The target is Immunity protein 35 from Pseudonocardiaceae, possibly a single domain of it.

Target sequence: MTCSDDHPSANGHAPATPDPELLNELAAIAHEDRPRLFAIYGTYRRDPHAPVLGWGIEFPTGGTLYRSAYDRAIHSADSAERVLEVHSLIGHVQLAWLDT

Starting nanobody, numbered sequentially like the target: EVQLVESGGGLVQPGGSLRLSCAASGRIDDFDALAWFRQAPGQEREFVAGIGNFGGKALYADSVRGRFTNSRDNSKNTLYLQMNSLRAEDTAVYYCAALSDFFGAVLDLEEAVDYWGQGTLVTVSS

Every structure here is computed, and every binding outcome is inferred from those structures rather than measured.

Can the F102N+V106P variant, altered in CDR3, out-bind the starting nanobody?

Prediction: No, it falls short. The binder's F102 originally rests against target Y44 and I90, and its V106 against target V86 and H87. The variant has no reliable pose to inspect. Losing an aromatic surface or constraining the loop with proline could each be responsible.

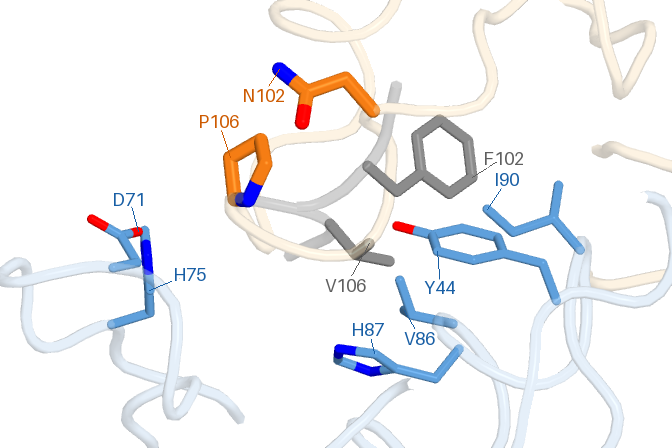
F102N+V106P near target Y44, V86, H87 and I90, with old side chains gray, new ones orange and target residues blue. Throughout, dashed lines are the polar contacts of just the one model drawn; a bond that most other predictions lack is treated as absent in the text.

What's the likely effect of F102L+G104P, also in CDR3?

Prediction: Likely no real change. Leucine keeps the contact with target I90 but gives up Y44. Proline trades glycine's backbone hydrogen bond to target H75 for contact with S68 and Y70, while the binder's F103 also reaches target I90. Gains and losses may cancel, and the starting design stays in place.

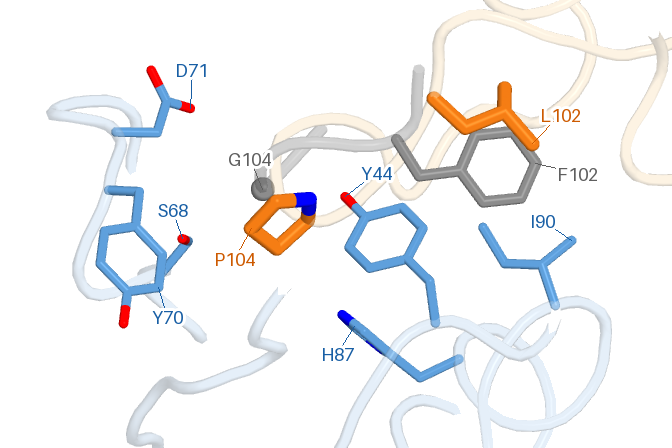
F102L+G104P with target Y44, S68, Y70 and I90.

Does I51P+F54R, in CDR2, leave binding intact?

Prediction: No, it impairs binding severely. Before mutation, the binder's I51 only grazes target L89, while its F54 lies against target R45 and R46. The variant cannot be placed with confidence. An arginine there would face like charges, and proline may distort the start of CDR2.

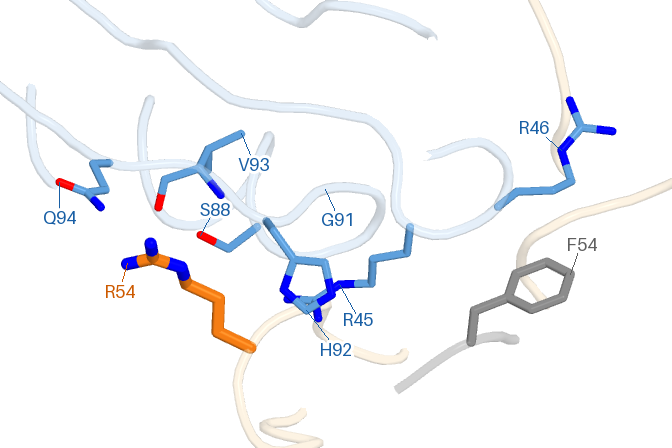
F54R near target R45 and R46, with the variant laid onto the earlier design's pose.

Is binding to the target diminished in the D29F+L107Y variant?

Prediction: Yes, diminished. D29 in CDR1 has only marginal contact with target R46, whereas L107 in CDR3 nestles among target Y66, H75, V83 and V86. No dependable pose emerges. Tyrosine may be too bulky for that site, though D29F could also contribute.

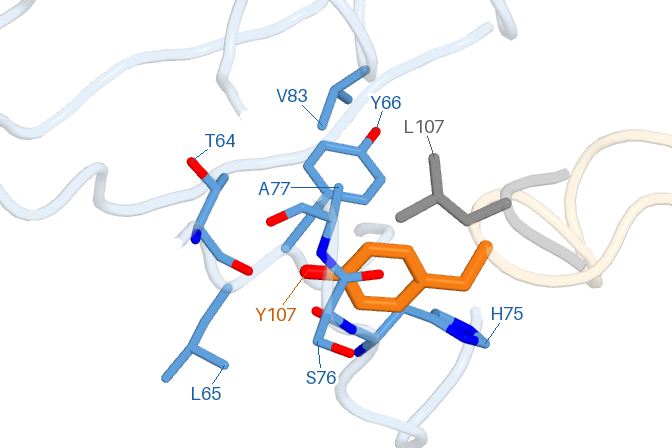
L107Y near target Y66, H75 and V83, with the variant laid onto the earlier design's pose.

Can the V106Q+L107Y variant out-bind the starting design?

Prediction: No, it falls short. These neighboring CDR3 residues originally supply nonpolar contact with the target's V83, V86 and H87, and both replacements are larger and more polar. The pose is again uncertain. Tyrosine at 107 has now accompanied a loss with different partners, which casts suspicion on it without isolating it.

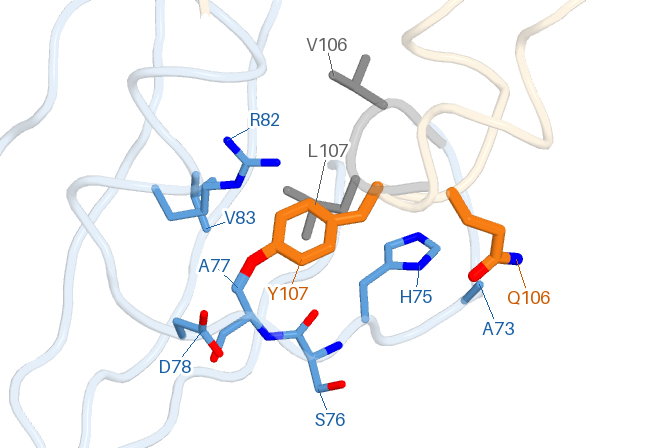
V106Q+L107Y with target H75, A77, R82 and V83.

What's the likely effect of A105G+L107V in the same loop?

Prediction: Likely a gain in binding. The binder's A105 hardly meets target H75, but glycine forms a backbone hydrogen bond to it. Valine keeps target H75 and V83, exchanging Y66 and V86 for A77. Smaller residues may let CDR3 settle against this target strand.

In the binder's framework, Y60 loses its hydrogen bond to target R82, but D62 and R65 escape the like charges of target D78 and R82, respectively. This becomes the best design so far, and both mutations carry forward.

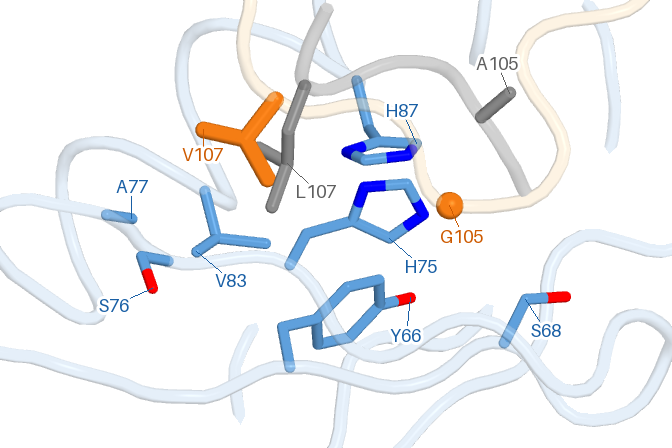
A105G+L107V with target Y66, H75, A77 and V83.

Does F31I+F54I leave the binding of this design intact?

Prediction: No, it impairs binding. Position 31 in CDR1 just brushes target R46 with either side chain. At 54 in CDR2, isoleucine retains target R46 but loses R45. A flat ring probably covers these arginines better than a branched chain does, although F31I may also matter by changing the nanobody's own packing.

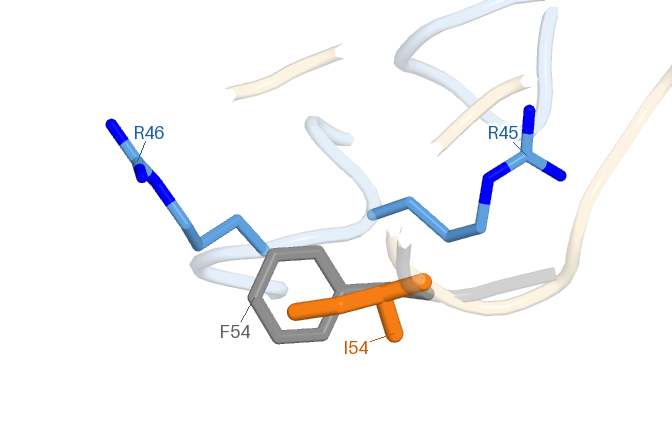
F54I beside target R45 and R46.

Is binding diminished in the L99I+L109R variant, altered in CDR3?

Prediction: Yes, greatly diminished. Position 99 loses its faint touch on target L89. Arginine at 109 abandons leucine's contact with target V86 and only skims S76 and A77. The binder's V107 also leaves target A77, and its R65 again approaches target R82.

New contacts from binder L59 to target R82 and from binder S100 to target R46 apparently do not compensate. Putting a charge where leucine covered a nonpolar surface is a plausible cause.

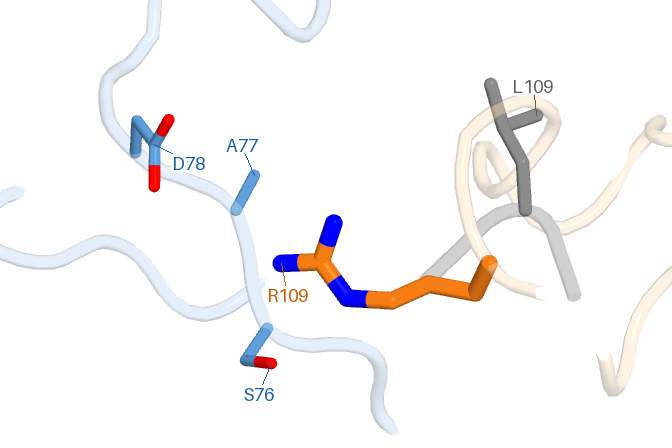
L109R near target S76, A77 and D78, with the old binder laid onto the new pose.

Can the F103L+L109H variant out-bind the best design so far?

Prediction: No, it falls short. Position 103 in CDR3 shifts from slight contact with target Y44 to equally slight contact with S68, Y70 and D71. Histidine at 109 loses target V86, and binder V107 loses target A77. The framework regains its hydrogen bond to target R82 along with the earlier like-charge pairings. As with arginine, the result suggests that 109 is better left nonpolar.

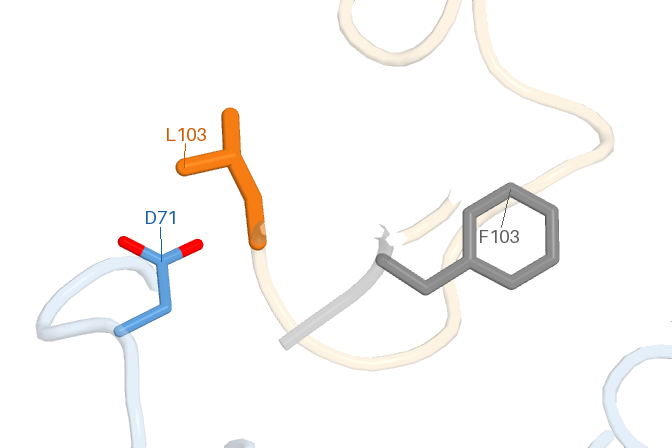
F103L near target D71, with the old binder laid onto the new pose.

What's the likely effect of G55E+K57N in CDR2?

Prediction: Likely a gain in binding. Both original residues sit at the fringe of the interface. Glutamate at 55 now lies against target R45, forms a salt bridge with it and hydrogen-bonds to target H92. Asparagine at 57 contacts target R45 and L89 and hydrogen-bonds to the backbone of S88 and L89, near the end of their helix.

Adding an acid and removing a lysine should both suit this arginine-rich patch. The pair joins the best design so far.

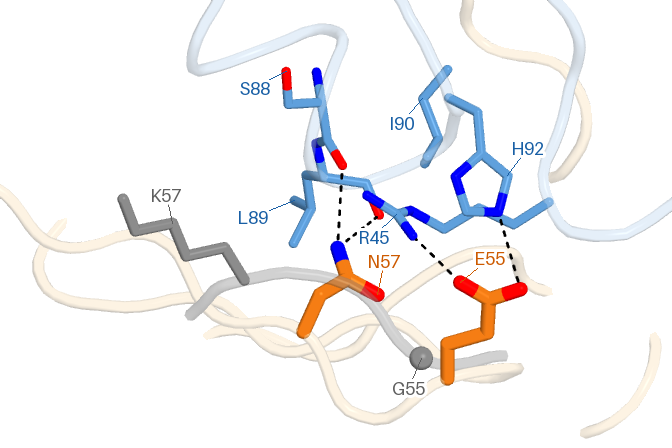
G55E+K57N with target R45, S88, L89 and H92.

Does D32N+A58T leave binding intact?

Prediction: Yes, and it improves it. Position 32 in CDR1 gives up its salt bridge to target R46, keeps I90 and adds Y44. Position 58 in CDR2 goes from no stable contact to a light touch on target L89. Binder E55 gains packing against target H92, while binder V107 leaves target H75.

The added packing may outweigh the lost charge pair, but the contacts do not settle the cause. Both mutations are kept.

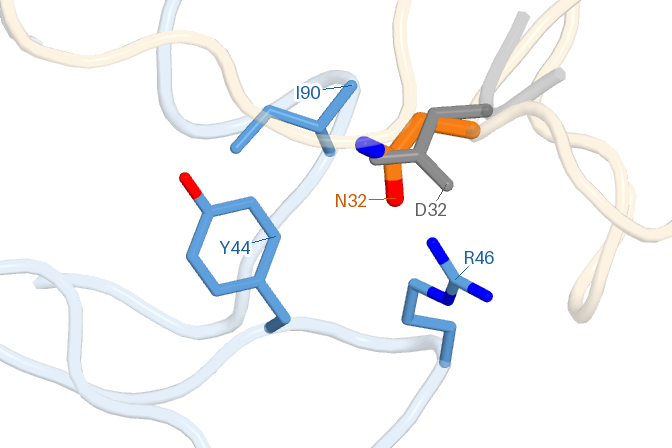
D32N with target Y44, R46 and I90.

Is binding diminished in the G50L+L59F variant?

Prediction: Yes, sharply diminished. At the ends of CDR2, G50 lies just within reach of target L89, and L59 rests on target E85 and L89. The variant yields no trustworthy pose. Both mutations add bulk facing the same helix, so crowding is a reasonable guess.

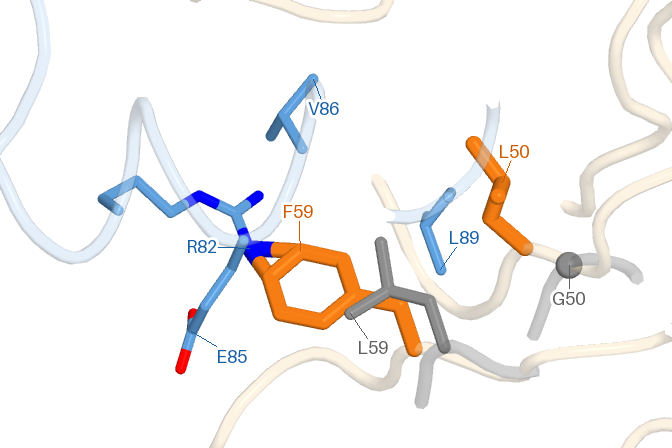
G50L+L59F with target R82, E85, V86 and L89.

Can the F103Y+V106T variant out-bind the best design so far?

Prediction: No, it falls far short. In the current CDR3, F103 makes a backbone hydrogen bond to target Y44 and leans on I90, while V106 contacts target H75. Tyrosine merely grazes target D71, and threonine has only weak contact with H75, V86 and H87. Binder N32 also loses target Y44. Each mutation introduces a hydroxyl, which may be costly to bury without a partner.

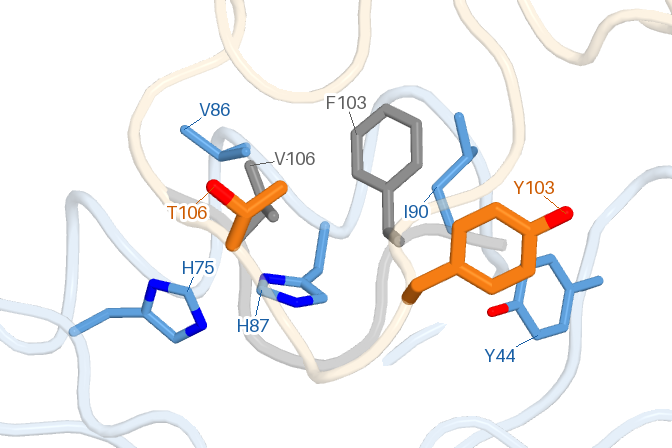
F103Y+V106T with target Y44, H75, V86, H87 and I90.

What's the likely effect of F54Y+G105V?

Prediction: Likely a large loss in binding. Tyrosine in CDR2 keeps target R46 and adds a hydrogen bond to it. In CDR3, valine presses on target S68, where glycine lightly bordered Y66, S68, D71, H75 and H87.

The binder gains contacts from D30 to target R46, F102 to target Y44 and V107 to target Y66. However, its E55 loses packing on target R45 and H92, and its F103 loses target I90. Valine may displace the loop from a tight space, consistent with the earlier gain when glycine replaced alanine, though F54Y is not cleared.

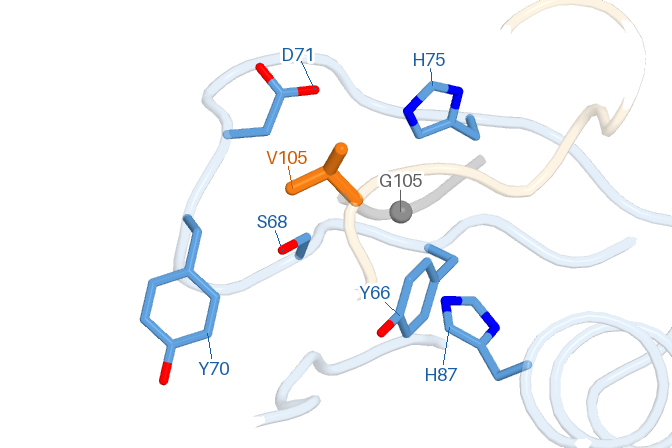
G105V with target Y66, S68, D71, H75 and H87.

Does A33F+N57D leave binding intact?

Prediction: No, it impairs binding badly. A33 in CDR1 sits against target L89, and N57 in CDR2 hydrogen-bonds to the target backbone at S88 and L89. The variant's placement is unreliable. Phenylalanine may not fit in alanine's space, and aspartate cannot donate side-chain hydrogen bonds to backbone carbonyls as asparagine can.

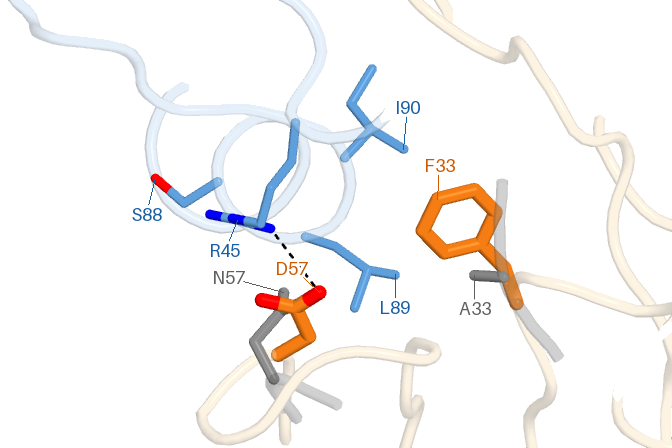
A33F+N57D with target R45, S88, L89 and I90.

Is binding diminished in the T58H+F102W variant?

Prediction: Yes, diminished. Histidine in CDR2 loses threonine's light touch on target L89. In CDR3, F102 by now rests on target Y70, whereas tryptophan only skirts Y44, Y70 and D71. The larger ring may seat less well, though the mutations cannot be judged separately.

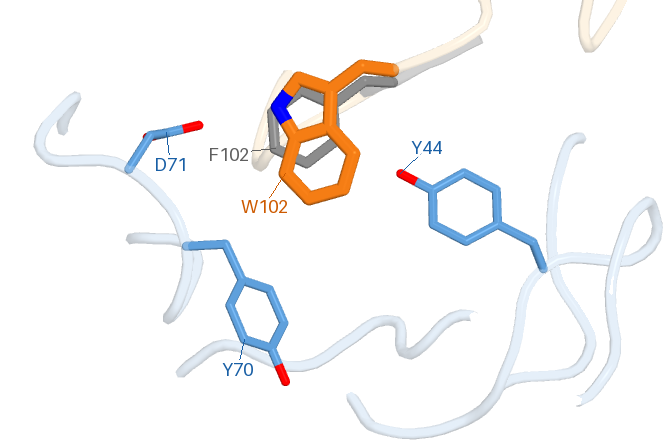
F102W with target Y44, Y70 and D71.

The best design overall carries D32N+G55E+K57N+A58T+A105G+L107V. It is predicted to bind far better than the starting nanobody, with a confidently modelled interface.

Final sequence: EVQLVESGGGLVQPGGSLRLSCAASGRIDDFNALAWFRQAPGQEREFVAGIGNFEGNTLYADSVRGRFTNSRDNSKNTLYLQMNSLRAEDTAVYYCAALSDFFGGVVDLEEAVDYWGQGTLVTVSS

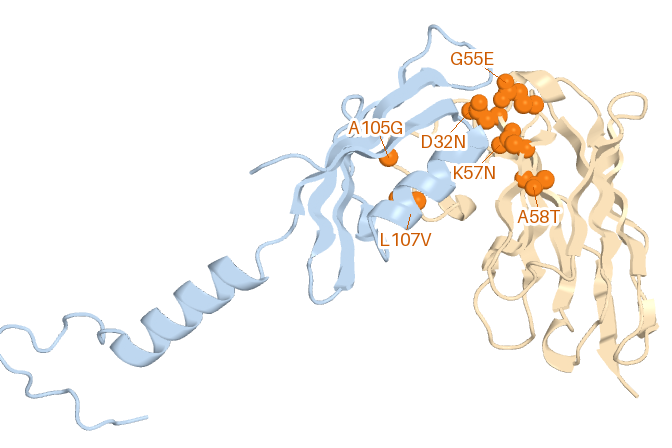
The final complex, with the target pale blue, the binder pale orange and side chains that differ from the start as orange spheres.

What does this target want from a binder? Because mutations come in pairs, each preference is an inference, but the predictions favor modestly sized nonpolar residues along the target's helical face. Binder A33 and L59 meet target L89, V107 meets A77 and V83, L109 meets V86, and F103 meets I90. Binder N32 adds contact with target Y44 and I90. Nearby, the models favor glycine at binder 105, valine at 106 against target H75 and phenylalanine at 102 against target Y70, although leucine at 102 is tolerated alongside G104P.

Around the target's arginines, the predictions favor a ring, acids and a neutral amide. Binder F54 covers target R46, D101 pairs with that arginine, E55 engages R45 and H92, and N57 bonds to the backbone of S88 and L89. The framework's R65 adds a salt bridge to target E85.

The predictions argue against positive charge facing target R45 and R46, aspartate at binder 57, and added bulk at binder 33, 50, 59, 105 or 107. They also disfavor more polar side chains at binder 103, 106 and 109.